# Mutating a nanobody against a Lysinibacillus DUF4314 protein

The target was a DUF4314 domain-containing protein from Lysinibacillus.

Target sequence: MSAFIQELVEGRKAIFVGGATVITRRGIDDPYSPIKEGTKGKVMHVDDIGTVHIFWENGLCLGAALEDNVEIYV

Starting nanobody, numbered sequentially along the chain: EVQLQASGGGLVQAGGSLRLSCAASRSNSRILFMGWYRQAPGKQRELVASIYSDGTTDYPDSVKGRFAISRDNAENTVYLQMNSLKPEDTAVYYCNTWVDRGQDFWGQGTQVTVSS

Predicted complex (target, then binder):
């Protein structure tokens, strides 16, 4: 993993702390478990490749990769 | 509105155990998440145990293997079993619930103090 990607992952770990509320304003396209726009979620943790593991308010657990639309909701 | 009642804190020596409990009032809101957070003086509040409506649990590395969250199926009560306690676990512990309209509700804190 490049140093640039490692910095991005560390930044995500600092922003998406466990228990934070997040939203996807554009949704997350997933062929099996799409998350529609405007859905809120609760951050579980961020893994070492930068995926934010989220429990979404629709009952699904789906990670948001570096390229996926997710931001802190407050 | 969900009201949360936390209890079980206290003073314990390092290596010891405590069991916290948190009872949630009945509500029309669907509970999606219940969790335990802690906050030490001068530090940010951190999530240390969570249980979701599907039964999934999660823990940060700092407590994994030492803390266990469980839920009473009938009573909207969660428990936090804290084992192998360390002085750095000293904090005020809060329980929290997150409900279907995106609202968080918080209990009053219970102090946990771990002496060396």
């Amino acid at each position: 993993m490049s140093a640039f990607i490692q910095e991005l992952v560390e930044g995500r770990k600092a922003i998406f702390v466990g228990g934070a509320t997040v939203i996807t304003r554009r949704g997350i396209d997933d062929p099996y478990s799409p998350i529609k726009e405007g859905t809120k979620g609760k951050v579980m943790h961020v893994d070492d490749i930068g995926t934010v593991h989220i429990f979404w308010e629709n009952g699904l657990c789906l990670g948001a990769a570096l390229e996926d639309n997710v931001e802190i909701y407050v | 509105e969900v009201q949360l009642q936390a209890s079980g804190g206290g003073l314990v020596q390092a290596g010891g155990s405590l069991r916290l409990s948190c009872a949630a009032s009945r509500s029309n809101s669907r509970i999606l998440f219940m969790g335990w957070y802690r906050q030490a003086p001068g530090k940010q509040r951190e999530l240390v145990a969570s249980i979701y409506s599907d039964g999934t649990t999660d823990y940060p590395d700092s407590v994994k293997g030492r803390f266990a969250i469980s839920r009473d199926n009938a009573e909207n009560t969660v428990y936090l079993q804290m084992n192998s306690l360390k002085p750095e676990d000293t904090a005020v512990y809060y329980c929290n619930t997150w409900v279907d309209r995106g609202q968080d509700f918080w209990g009053q804190g219970t102090q946990v103090t771990v002496s060396s």

All structures and outcomes here came from computational predictions, and none was measured.

## L32F+D58F

This variant put phenylalanine in place of the binder's L32 in CDR1 and D58 in CDR2. Their contacts were unknown, because the starting design could not be placed reliably on the target. With these mutations, the binder was predicted to bind worse. Its placement remained uncertain, so no contact explained the drop, and the starting design was kept.

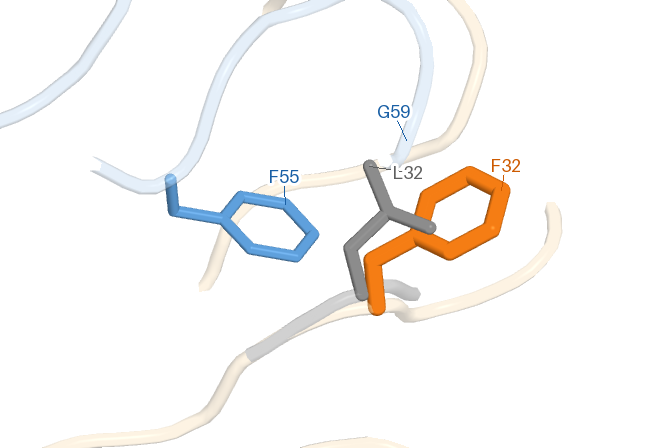
L32F near target F55 and G59, with the old binder laid onto the new pose (old side chain gray, new one orange, target residues blue). Throughout, dashed lines are the polar contacts of just the one model drawn; only those that persist from model to model count as bonds in the text.

## D54W+D104E

Two binder aspartates with no known partners changed: D54 in CDR2 to bulky tryptophan, and D104 in CDR3 to the longer glutamate. The prediction was that D54W+D104E weakened binding. No trustworthy arrangement emerged to show why, and both mutations were dropped.

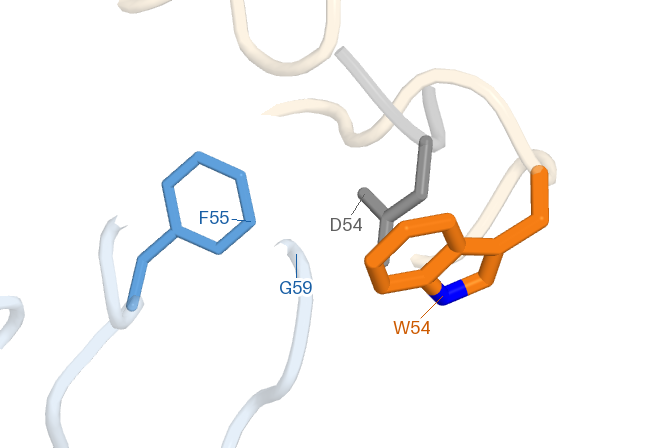
D54W beside target F55 and G59.

## S53F+W98Y

The binder's S53 in CDR2 became phenylalanine, while W98 in CDR3 shrank to tyrosine. Neither had established contacts. In the model, this variant looked like a worse binder than the starting design, which stayed in place. The complex was again too uncertain to interpret.

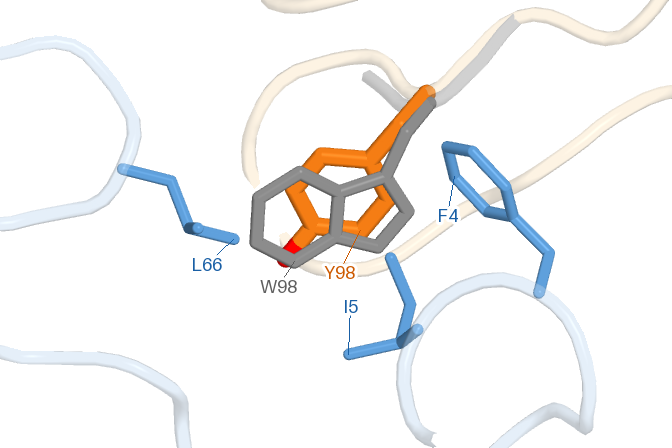
W98Y with target F4, I5 and L66, the old binder overlaid on the new pose.

## D54N+W98F

D54N removed a negative charge from the binder's CDR2, and W98F gave CDR3 a smaller, wholly nonpolar ring. What the old residues touched was unknown. The variant gained predicted affinity and became the best design so far.

The binder now had a credible position, with its N54 against target F55 and its F98 against target K40, G41, K42 and E57. Glycine has no side chain, so target G41 may have left room for a flat ring between its longer neighbors. Neutral asparagine may also have suited the target's aromatic F55 better than a charge did. Neither mutation could be credited alone.

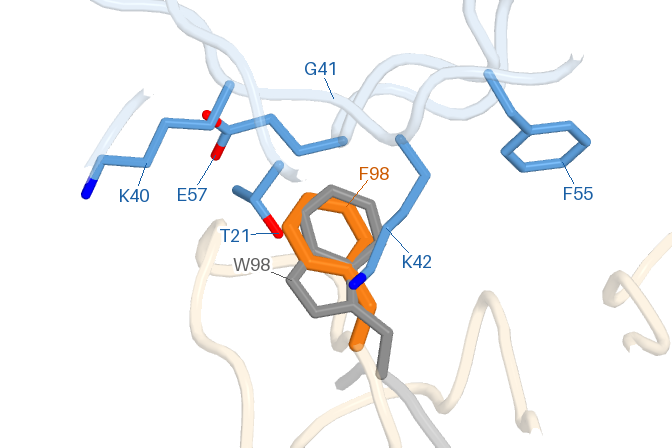
W98F among target T21, K40, G41, K42, F55 and E57.

## F33Y+D58V

The binder's F33 in CDR1, which rested on target K42, acquired a hydroxyl. Its D58, which grazed target M44, became valine. The variant's computed affinity seemed higher than that of the best design so far, and both mutations were carried forward.

Binder Y33 reached target G19 as well as K42, while V58 still only brushed target M44. Nearby, binder Y52 gained a hydrogen bond to the backbone of target V43, and binder T56 settled against target M44. Removing a charge beside methionine may have helped CDR2 seat itself, though the tyrosine could also have contributed.

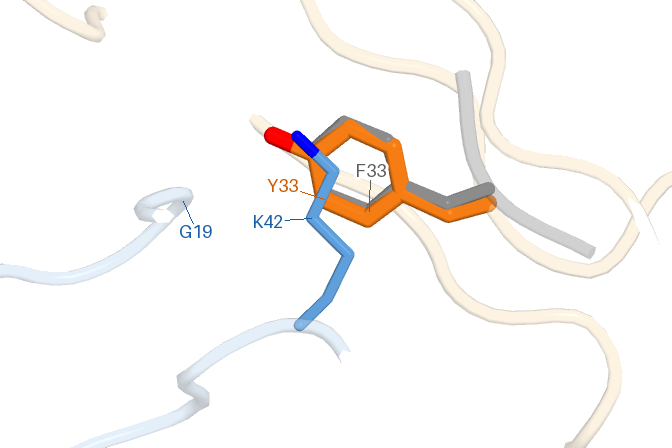
F33Y beside target G19 and K42.

## V99I+D104Y

In the binder's CDR3, V99 lightly touched target E57, while D104 formed a hydrogen bond with target T21 and a salt bridge with target K42. With V99I+D104Y, the modelled complex seemed far more loosely bound, and the pair was discarded.

The binder no longer had a dependable position. Tyrosine cannot replace aspartate's charge pairing with lysine, which made D104Y the likelier cause, although it was not tested alone.

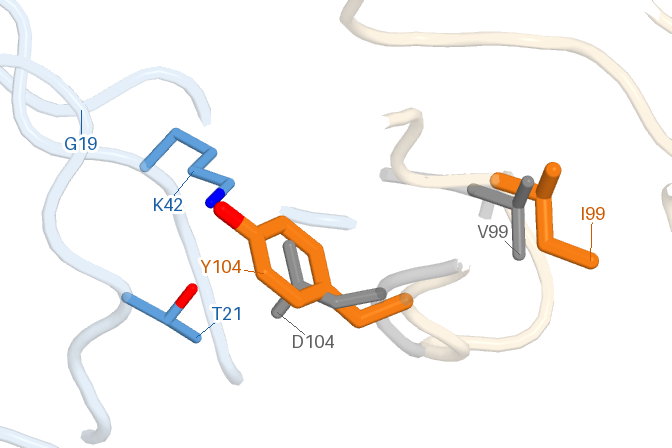
D104Y and V99I, overlaid on the earlier design's pose, with target G19, T21 and K42.

## R30S+L32E

Both mutations fell in the binder's CDR1, where R30 had no consistent partner and L32 lay against target F55 and E57. Once they were made, the binder was expected to bind far worse, so neither was kept.

The new contacts could not be read. Glutamate would have put a negative charge beside the target's acidic E57 and removed a nonpolar partner for its F55, plausibly a double penalty.

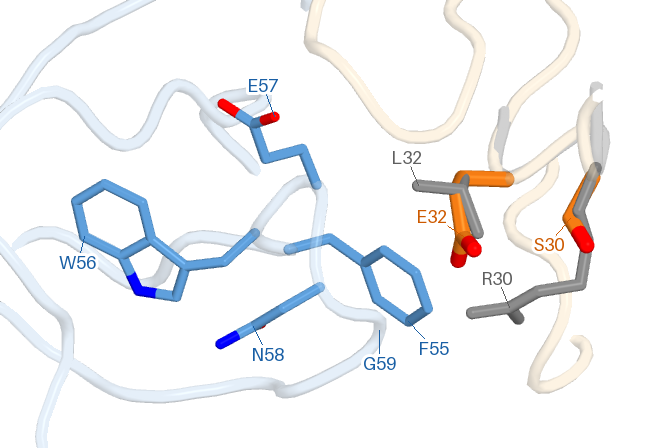
L32E and R30S, overlaid on the earlier design's pose, with target F55, W56 and E57.

## R101P+G102S

In CDR3, binder R101 skimmed target E57, and binder G102 skimmed target K40 and E57. The prediction suggested that R101P+G102S greatly weakened binding, and the variant was set aside.

No reliable complex remained. Proline restricts the backbone, and serine allows fewer conformations than glycine, so the loop may have lost a shape it needed.

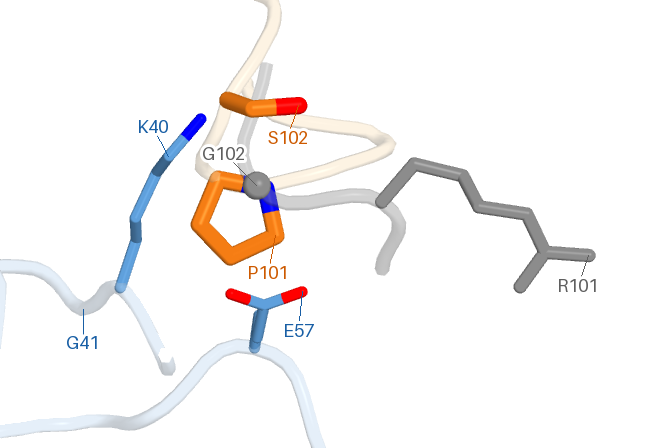
R101P and G102S, overlaid on the earlier design's pose, near target K40, G41 and E57.

## L32I+G102T

The binder's L32, lying on target F55 and E57, became isoleucine. Its G102, at the fringe of target K40 and E57, became threonine. As modelled, this looked like a much worse binder than the best design so far, and it was not retained.

Its placement was uncertain. Both new residues branch close to the backbone, which could have disturbed the packing of CDR1, the bend of CDR3, or both.

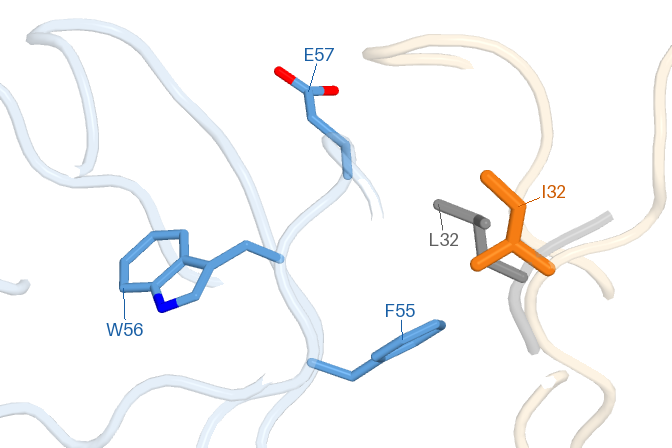
L32I beside target F55, W56 and E57.

## F98Y+D104Y

Tyrosine replaced two binder residues: F98, which covered target K40, G41, K42 and E57, and D104, the polar partner of target T21 and K42. The variant lost a great deal of predicted affinity and was dropped.

It could not be positioned with confidence. Sharing D104Y with an earlier large loss, it pointed again to the salt bridge. However, tyrosine at binder position 98 had also accompanied a loss before, and its hydroxyl may have been hard to accommodate.

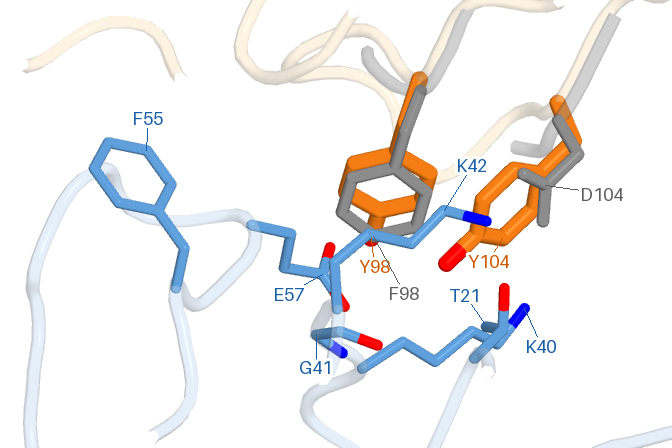
F98Y and D104Y, overlaid on the earlier design's pose, with target T21, K40, G41, K42 and E57.

## N54Y+V99Y

Binder N54, against target F55, and binder V99, just reaching target E57, both became tyrosine. The predicted affinity appeared far lower than that of the best design so far, which stood.

The model offered no dependable contacts. Both tryptophan and tyrosine at binder position 54 had now appeared in poorer variants, hinting that large rings fitted badly there, though each came with a second mutation.

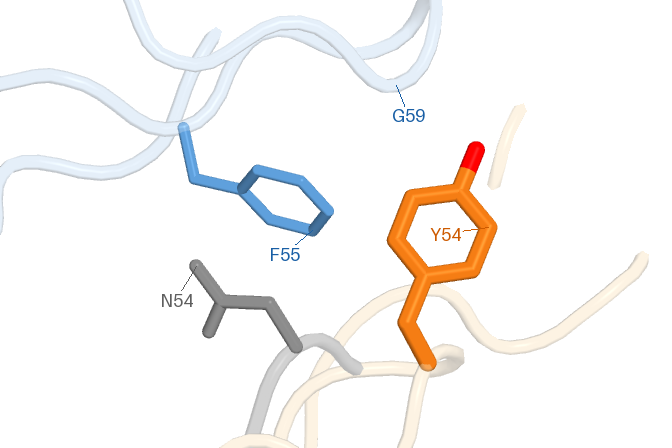
N54Y near target F55 and G59.

## R101G+G102S

This pair effectively moved a CDR3 glycine one place earlier. Binder R101 had made only glancing contact with target E57, as had binder G102 with target K40 and E57. With R101G+G102S, the computed complex seemed much more loosely bound, and the mutations were left behind.

The binding position again became unclear, this time without a proline. Loss of the binder's G102 was the common thread, consistent with a role in loop shape.

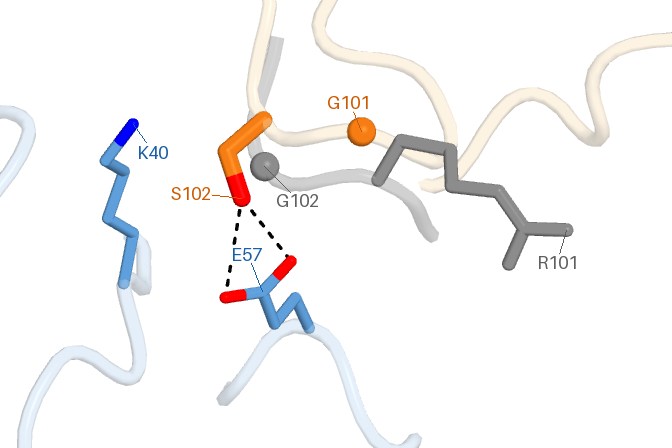
G102S and R101G near target K40 and E57.

## Y33F+T57I

Y33F restored the binder's original phenylalanine at a position touching target G19 and K42. T57I changed a CDR2 residue with no lasting target contact. With both made, the binder was predicted to bind better, and this became the best design so far.

Binder F33 kept the same partners, and I57 still had no regular one, so the contacts did not explain the gain. The hydroxyl at position 33 appeared dispensable.

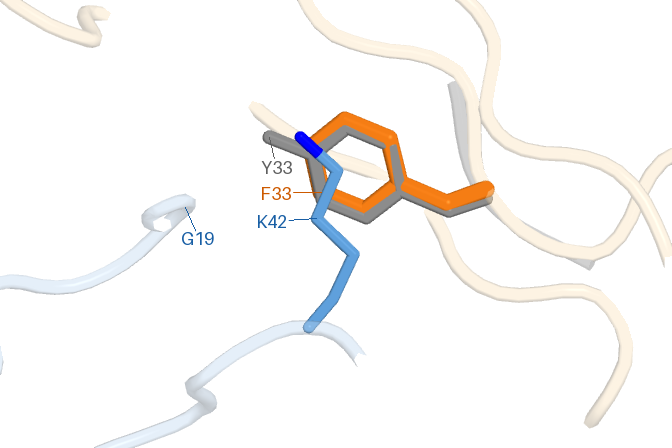
Y33F beside target G19 and K42.

## Y52S+N96F

The binder's Y52 in CDR2 lay against target M44 and F55 and hydrogen-bonded to the backbone of target V43. Its N96 in CDR3 hydrogen-bonded to target K42. The expectation from the model was that Y52S+N96F sharply weakened binding, so neither was adopted.

No convincing arrangement survived. Serine probably gave up the ring's packing, while phenylalanine could not accept the same hydrogen bond from lysine. Either loss might have sufficed.

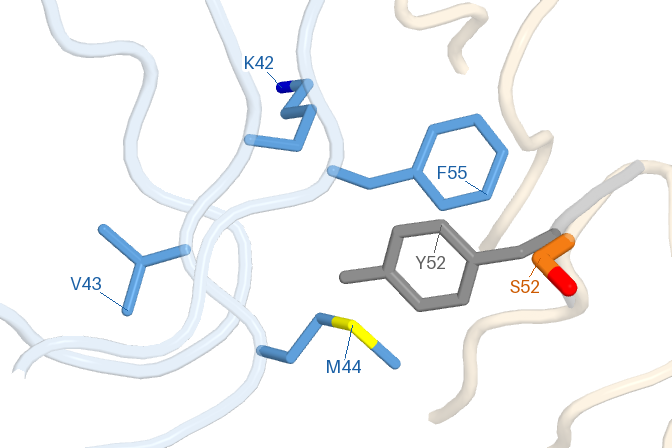
Y52S, overlaid on the earlier design's pose, with target K42, V43, M44 and F55.

## S53N+G102S

Binder S53, which grazed target F55, became asparagine, and binder G102, on the edge of target K40 and E57, became serine. In the prediction, the variant looked like a far worse binder than the best design so far and was rejected.

Its contacts were unresolved. Every replacement of the binder's G102 had accompanied a large loss, whatever the other mutation, which strengthened the case for glycine without clearing S53N.

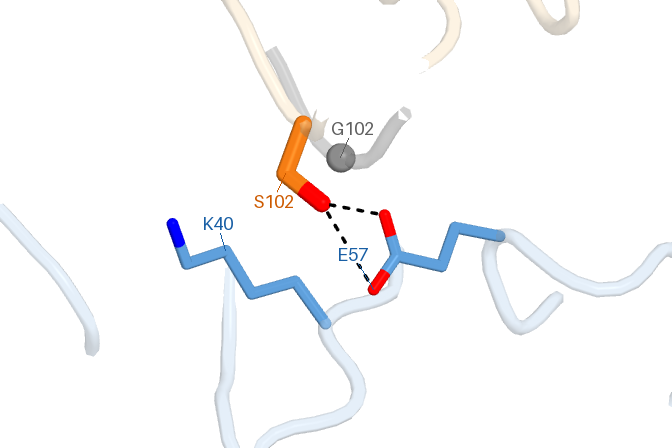
G102S near target K40 and E57.

## Y52F+N54M

Y52F removed the hydroxyl from a binder residue that hydrogen-bonded to target V43 and leaned on target M44 and F55. N54M replaced the binder's amide beside target F55 with a flexible, nonpolar chain. The variant gained modelled affinity and became the best design so far.

Binder F52 lost the hydrogen bond but touched target K42, M44 and F55. Binder M54 reached both M44 and F55 of the target, while binder T56 lost its contact with M44. Better nonpolar packing probably outweighed those losses, although the two mutations were not separated.

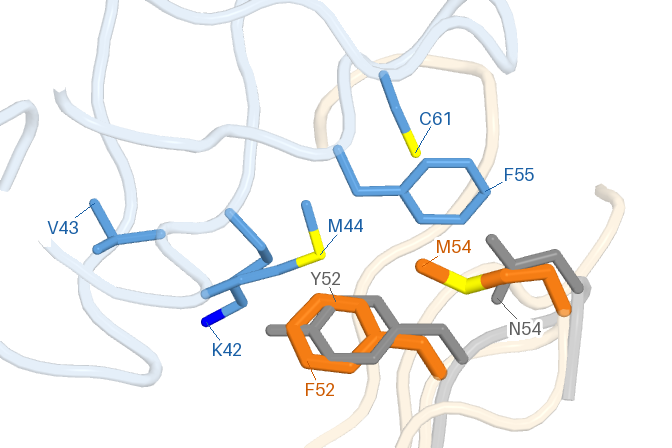
Y52F and N54M with target K42, V43, M44, F55 and C61.

## N96D+R101S

The binder's N96, hydrogen-bonded to target K42, became aspartate, and its R101, brushing target E57, became serine. The predicted affinity seemed about the same as that of the best design so far, which was kept.

Binder D96 formed a salt bridge with target K42, and S101 still brushed target E57. The cost of drawing another charge out of water may have offset the new attraction, or the two mutations may have cancelled each other.

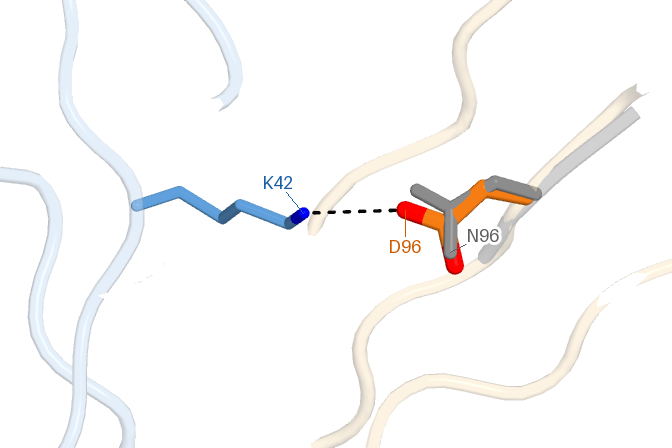
N96D beside target K42.

## The final design

The best design overall carried Y52F+D54M+T57I+D58V+W98F relative to the start. It was predicted to bind far better than the starting nanobody, although confidence in its interface was only moderate.

Final sequence: EVQLQASGGGLVQAGGSLRLSCAASRSNSRILFMGWYRQAPGKQRELVASIFSMGTIVYPDSVKGRFAISRDNAENTVYLQMNSLKPEDTAVYYCNTFVDRGQDFWGQGTQVTVSS

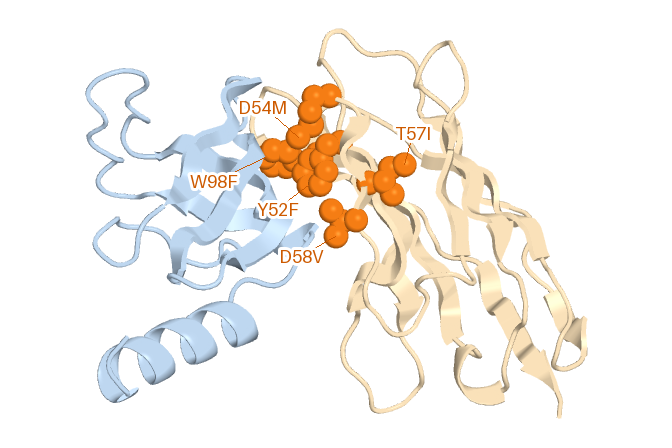
The final complex, with the target pale blue, the binder pale orange and side chains that differ from the start as orange spheres.

## What this target wants from a binder

The predictions favored nonpolar side chains over the target's strands: binder F52 and M54 on target M44 and F55, binder L32 on target F55 and E57, and binder F33 on target G19 and K42. A plain phenyl ring at binder position 98 lay across target T21, K40, G41, K42 and E57. The framework also took part, with binder Y37 hydrogen-bonding to the backbone of target G19 and binder L47 resting on target G18, though neither was varied.

They also favored polar partners for target K42. Binder D104 supplied a salt bridge, along with a hydrogen bond to target T21, and either asparagine or aspartate appeared to serve at binder position 96. Glycine at binder position 102 seemed worth preserving despite its slight contact.

The predictions disfavored variants that replaced the binder's L32, G102 or D104, shrank position 52 to serine, put large rings at 54 or 96, or placed tyrosine at 98. Because every variant changed two residues, each of these single-position preferences remained an inference.